The target is a thioredoxin family protein from Richelia intracellularis.

Target sequence: MQLAVIKFSSDECGICHKMSFYDRSVVEELGLNFIDVKMQDIETYRKYRRILLSQYPDKSKMGWPTYIVCDSPE

Starting binder sequence: NSEKEEKKLEKEAEKFLKKAPKTIKSIASELKRGKISRREALRALLKILAKAPKLLLKAIVQFEEDGFKIEIKN

Co-folded model of the target and the binder:
């Protein structure tokens, strides 16, 4: 089974933007599946938000970009 | 035999958990010192995490200006 890397990012995040120039290429070069989730893309965020929110019961510690590496993105 | 497979996965997980934190700490130090870029740090982290035993690991990596935070979970 191929591992997935889920990137959670925001349009207001400068580091997210800078890393966007290479992060998909790095992930895919290593044979991993890249899933790009922007907070402003409501449909995509709704699909993946469960895995993000389960990791941050205290939302004050949440920050961007966050990459989640897992074998089942669902 | 599923018991034999489970013991093999547990042994691999124990080996990974002993080794990975030291390597990850080295990556974080080199990024903070400016010896590697965020691209290089992401690549090095994903190489380590891609080898994690299937049974146990989900990883959360949050990048910052000159560092990252990482949490590895079962």

All structures and binding changes described here are computed predictions, not experimental observations.

## Positions 39 and 63

With methionine in place of both Arg39 and Phe63, does the binder hold the target any differently?

Yes, it is predicted to hold far less well. Originally, Arg39 touches target Tyr22, while Phe63 nestles against target Met19, Pro65 and Tyr67. The variant has no reliable modelled placement, so neither edit can be singled out. The starting design remains the running best.

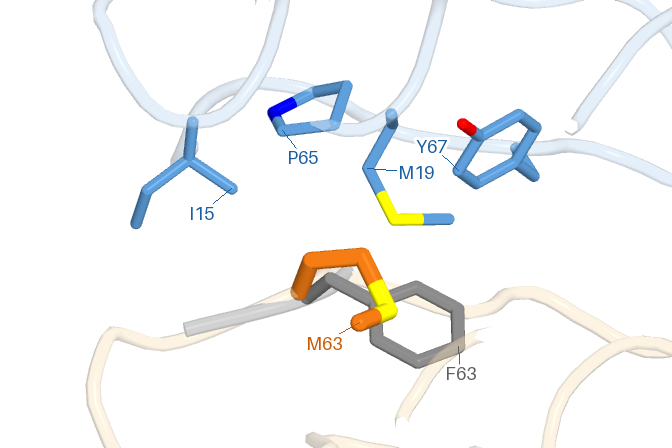
Methionine (orange) in place of binder Phe63 (gray), with target Ile15, Met19, Pro65 and Tyr67 in blue. Each close-up shows one of several predicted models, with close polar atoms joined by dashes; the text counts only contacts that most of the models share.

## Position 62

Is there any binding benefit from aspartate in place of Gln62?

None; it is a predicted liability. On the binder's strand, glutamine hydrogen-bonds to target Tyr56 and touches Gly63. Aspartate trades these for a salt bridge with target Lys59 and a hydrogen bond to Thr66. Although the binder's backbone picks up bonds to target Tyr56, the new arrangement apparently fails to compensate.

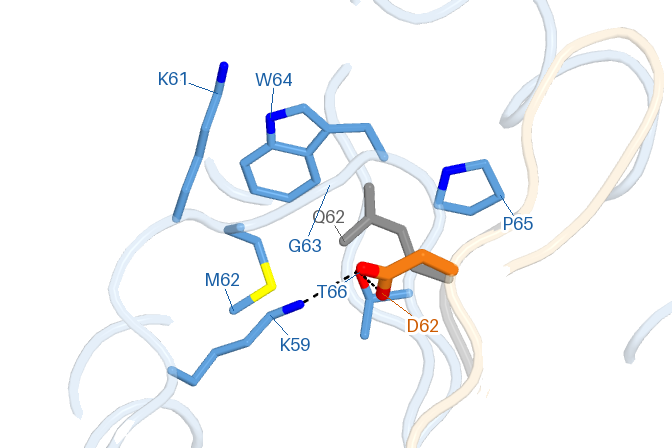
Aspartate in place of binder Gln62, with target Lys59, Gly63 and Thr66.

## Positions 38 and 59

What is the expected outcome of aspartate in place of Arg38 and glutamate in place of Ala59?

Probably much weaker binding. Position 38 keeps target Met19 but leaves Ile15 for Tyr22 and a salt bridge with Lys18. Glu59 retains the backbone bond to target Val69, while binder Leu46 loses target Val27. Acidic groups may be costly beside these nonpolar surfaces, though either edit could be responsible.

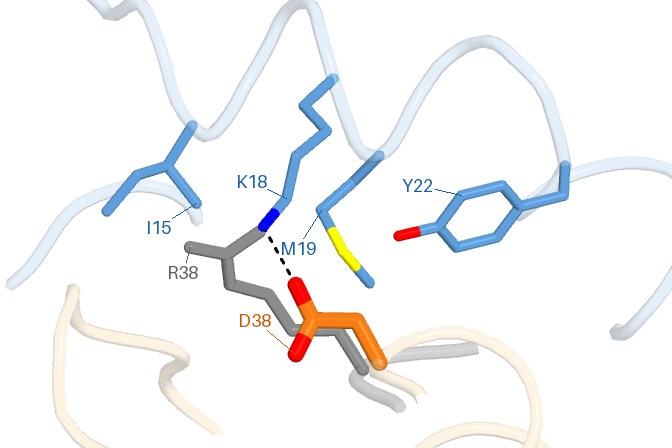
Aspartate in place of binder Arg38, with target Ile15, Lys18, Met19 and Tyr22.

## Position 42

Would proline in place of Leu42 make the binder hold more firmly?

No, far less firmly in the prediction. Leucine reaches from the binder's second helix to target Met19, Asp23 and Val26, and the variant finds no dependable bound position. Proline lacks the backbone hydrogen a helix needs, so it may distort the helix as well as remove that packing.

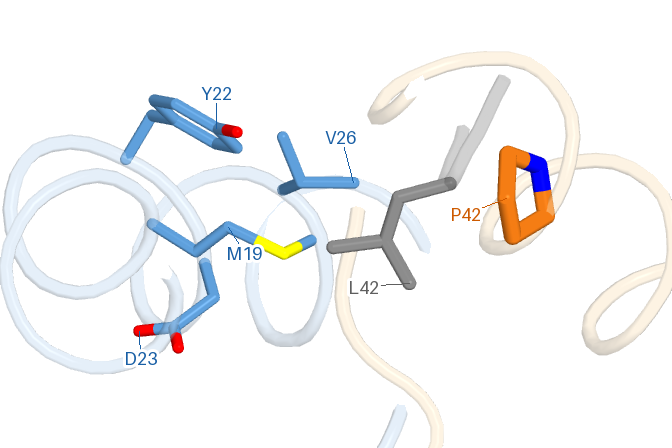
Proline in place of binder Leu42, overlaid on the earlier design's pose, with target Met19, Asp23 and Val26.

## Position 46

Does histidine in place of Leu46 change the binder's grip?

Yes, the predicted grip is far weaker. Leucine, also on the second helix, lies against target Val27 and Leu30. With histidine, no convincing complex emerges. Its polar ring is probably a poor match for this oily face of the target's helix.

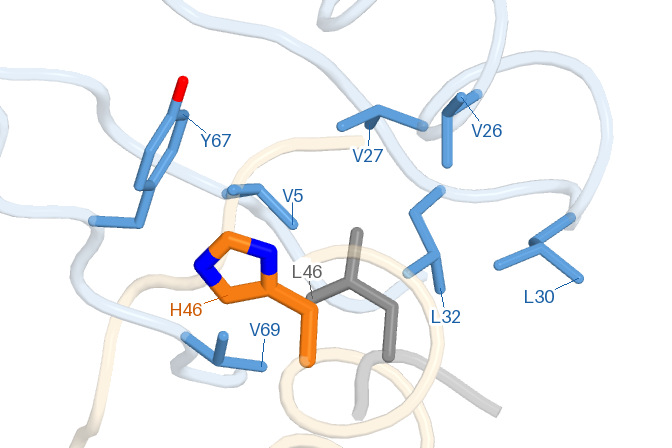
Histidine in place of binder Leu46, overlaid on the earlier design's pose, with target Val5, Val27 and Leu30.

## Positions 42 and 65

Is anything gained from lysine in place of Leu42 and leucine in place of Glu65?

No, the pair is a large predicted liability. Leu42 normally covers target Met19, Asp23 and Val26, whereas Glu65, in a binder loop, only grazes target Ile15. The variant cannot be placed reliably. Burying a charge at position 42 is a plausible cause, but that edit is not tested alone.

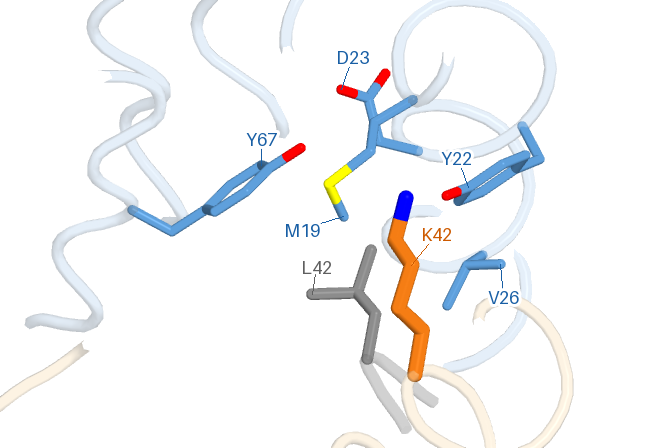
Lysine in place of binder Leu42, overlaid on the earlier design's pose, with target Met19, Asp23 and Val26.

## Positions 38 and 63

What should we expect from tyrosine in place of Arg38 and tryptophan in place of Phe63?

Diminished binding is expected. Tyr38 keeps target Met19 but exchanges Ile15 for Lys18. Trp63 preserves phenylalanine's contacts and adds a backbone bond to target Trp64, and binder Arg39 gains a salt bridge with target Glu29. These contacts do not readily explain the decline.

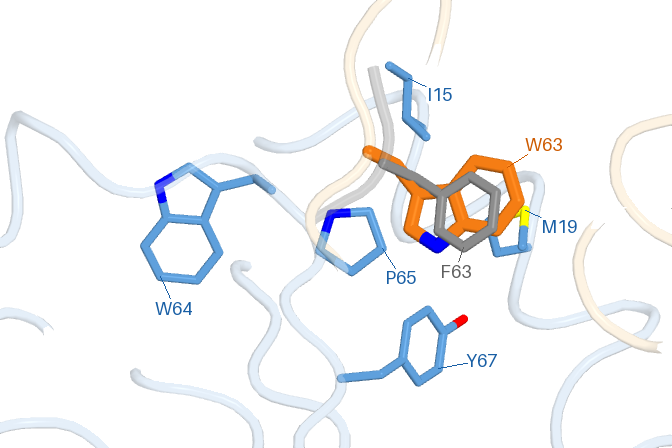
Tryptophan in place of binder Phe63, with target Met19, Trp64, Pro65 and Tyr67.

## Position 58

Would the binder hold more firmly with proline in place of Lys58?

Yes, far more firmly by prediction, and this variant becomes the running best. Lysine touches target Ile68, whereas proline settles against target Ile51 and Cys70. Binder Leu42 gains target Tyr67 and binder Leu57 gains target Leu3, although binder Leu46 loses target Val27 and Leu30. Position 58 lies in the loop just before the binder's strand, where a rigid, nonpolar ring may both suit the target surface and steady the strand for pairing.

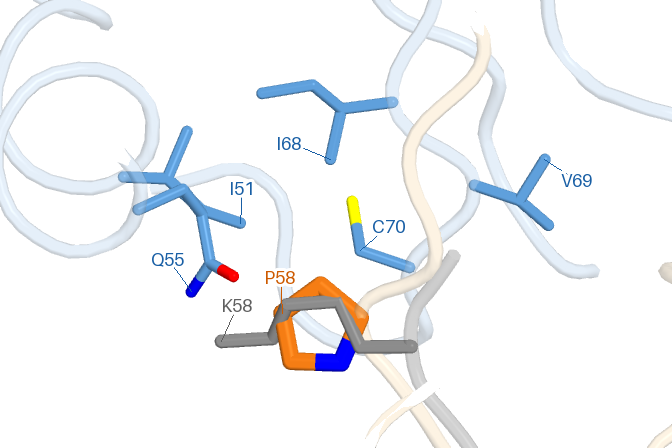
Proline in place of binder Lys58, with target Ile51, Ile68 and Cys70.

## Position 42 again

With Pro58 carried forward, does tyrosine in place of Leu42 alter the hold?

Not really; predicted binding is about the same, and leucine stays. Tyrosine keeps leucine's partners, adds target Tyr22 and hydrogen-bonds to the backbone of target Asp23, while binder Leu46 loses target Val5. The site seems to accept a larger uncharged side chain without rewarding it.

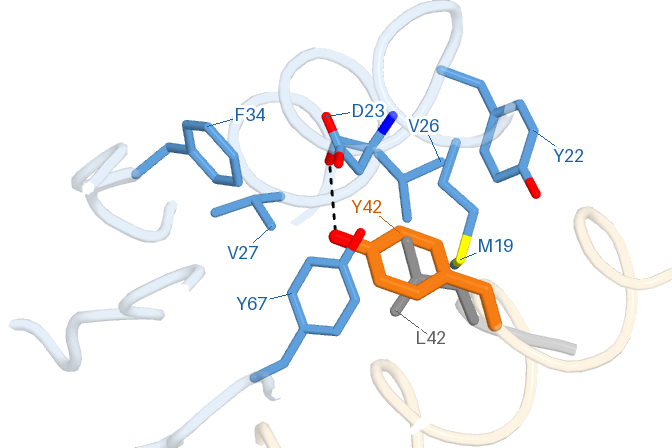
Tyrosine in place of binder Leu42, with target Met19, Tyr22, Asp23, Val26 and Tyr67.

## Positions 59 and 63

Does binding benefit from tryptophan in place of Ala59 and tyrosine in place of Phe63?

No, together they are a predicted liability. Both positions keep their contacts, and Tyr63 adds a backbone bond to target Trp64. Among the shifts nearby, binder Leu57 trades target Leu3 for Asp71, and binder Gln62 loses its bond to the backbone of target Lys61. Extra bulk from either edit may unsettle the strand.

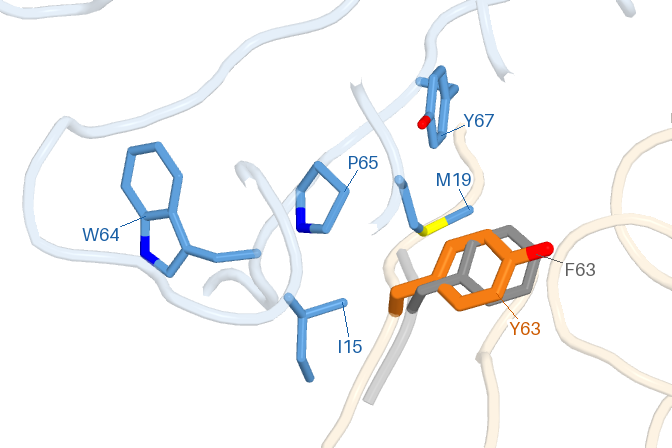
Tyrosine in place of binder Phe63, with target Met19, Trp64, Pro65 and Tyr67.

## Positions 46 and 54

What is the expected effect of isoleucine in place of Leu46 and arginine in place of Lys54?

Probably unchanged binding, so neither is kept. Isoleucine retains target Val5 and adds Leu30. In the binder's loop, Lys54 only brushes target Asp71, while arginine rests against it and target Leu3. Unlike histidine, isoleucine preserves the oily character that position 46 appears to need.

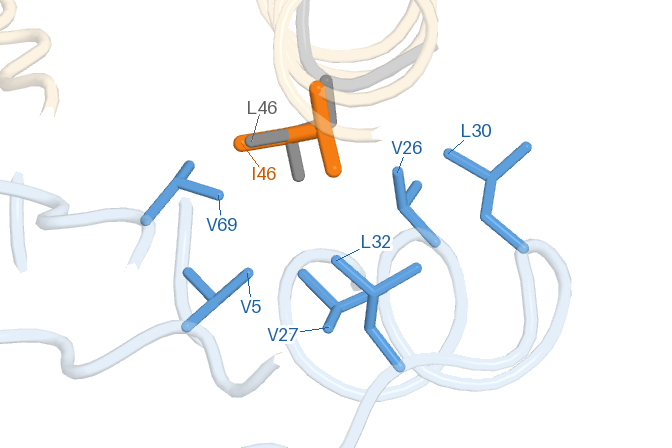
Isoleucine in place of binder Leu46, with target Val5, Val27 and Leu30.

## Positions 47 and 57

Would glutamate in place of Lys47 and asparagine in place of Leu57 give a firmer hold?

No, the computed hold is far weaker. Position 47 still touches target Leu30, but Asn57 leaves target Leu3 for Cys70 and a hydrogen bond to the backbone of Asp71. Losing the contact between leucines may matter, as may the charge reversal at 47; this variant cannot separate them.

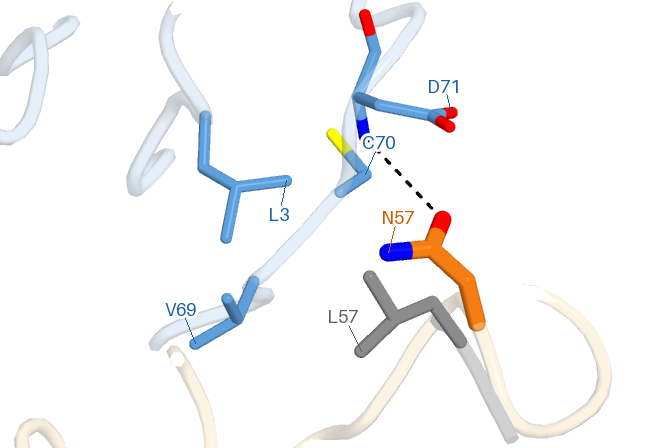
Asparagine in place of binder Leu57, with target Leu3, Cys70 and Asp71.

## Position 43

If we put tyrosine in place of Arg43, does the binder hold on differently?

Not appreciably, according to the prediction, so arginine remains. Both side chains reach from the second helix to target Val26, and tyrosine also meets target Leu30. This suggests that the positive charge is dispensable here and that more nonpolar contact adds little.

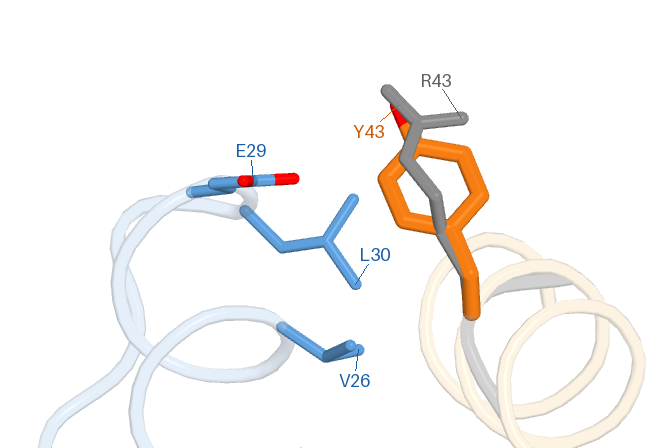
Tyrosine in place of binder Arg43, with target Val26, Glu29 and Leu30.

## Position 65

Is there any advantage to aspartate in place of Glu65?

Neither benefit nor harm is predicted, and glutamate stays. Either residue merely skims target Ile15, so shortening this loop side chain while keeping its charge probably changes little at the interface.

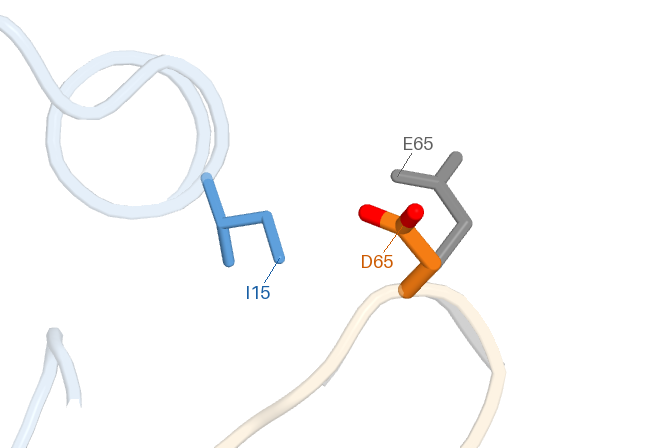
Aspartate in place of binder Glu65, with target Ile15.

## Position 62 again

What binding is expected with asparagine in place of Gln62?

Probably much the same, and the edit is not kept. Asparagine preserves the hydrogen bond to target Tyr56 and the contact with Gly63, while exchanging the bond to target Lys61's backbone for one to Thr66. Since the similarly sized aspartate fares worse in the starting design, a neutral amide seems more important than length.

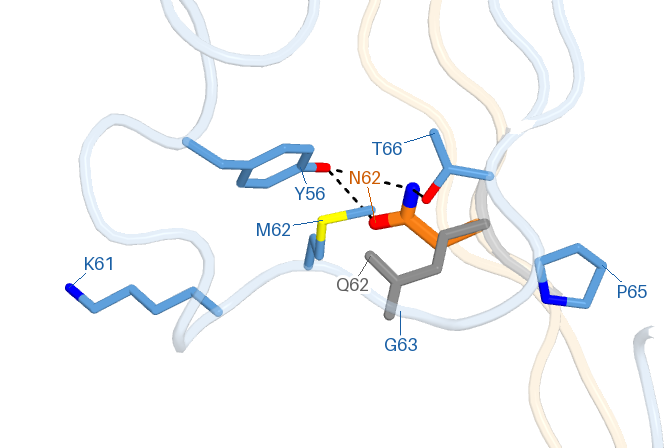
Asparagine in place of binder Gln62, with target Tyr56, Lys61, Gly63 and Thr66.

## Positions 18 and 59

Would the binder hold more firmly with glutamate in place of Lys18 and valine in place of Ala59?

Yes, it is predicted to, and both edits join the running best. Position 18, on the binder's first helix, makes no lasting target contact either way. Val59 keeps the backbone bond to target Val69. Binder Leu42 gains target Tyr22, binder Leu57 gains target Asp71, and binder Leu46 moves from target Val5 to Val27. Valine's preference for strands may help, but an indirect effect of Glu18 is also possible.

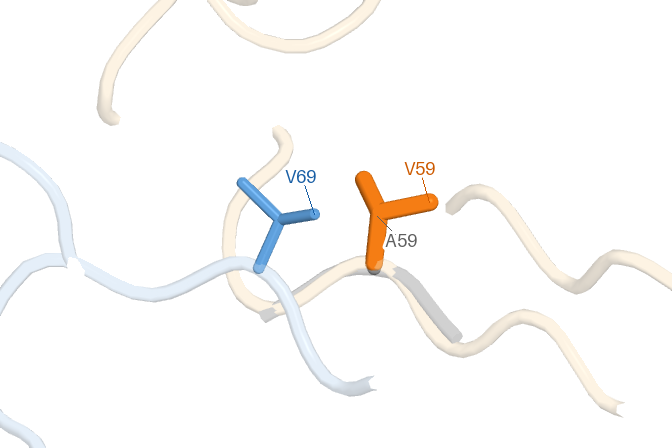
Valine in place of binder Ala59, with target Val69.

## What the predictions favor

The best design overall carries Glu18, Pro58 and Val59, and is predicted to bind far better than the start, with a confidently modelled interface.

Final binder sequence: NSEKEEKKLEKEAEKFLEKAPKTIKSIASELKRGKISRREALRALLKILAKAPKLLLPVIVQFEEDGFKIEIKN

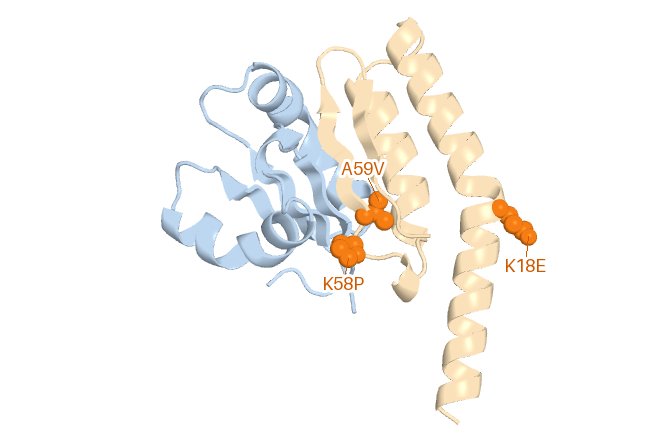
The final complex, with the target pale blue, the binder pale orange and side chains that differ from the start as orange spheres.

So what does this target want from a binder?

The predictions favor a helix with a nonpolar face beside a strand whose backbone, at binder positions 59, 61 and 63, pairs with target Val69, Tyr67 and Pro65. The clearest gain is proline at 58, just ahead of that strand, against target Ile51 and Cys70. On the binder's helix, position 42 suits leucine or tyrosine, and 46 suits leucine or isoleucine. Position 62 favors a neutral amide that bonds to target Tyr56, while 43 and 65 tolerate the replacements tried.

Evidence from paired edits, which is less certain, supports keeping binder Arg38 against target Ile15 and Met19, Leu57 against target Leu3, Val59 in the strand, and Phe63 against target Met19, Pro65 and Tyr67.

The predictions argue against proline at 42, histidine at 46 and aspartate at 62, and more tentatively against lysine at 42, asparagine at 57, and glutamate or tryptophan at 59. They also caution against trading nonpolar fit for an extra salt bridge or hydrogen bond.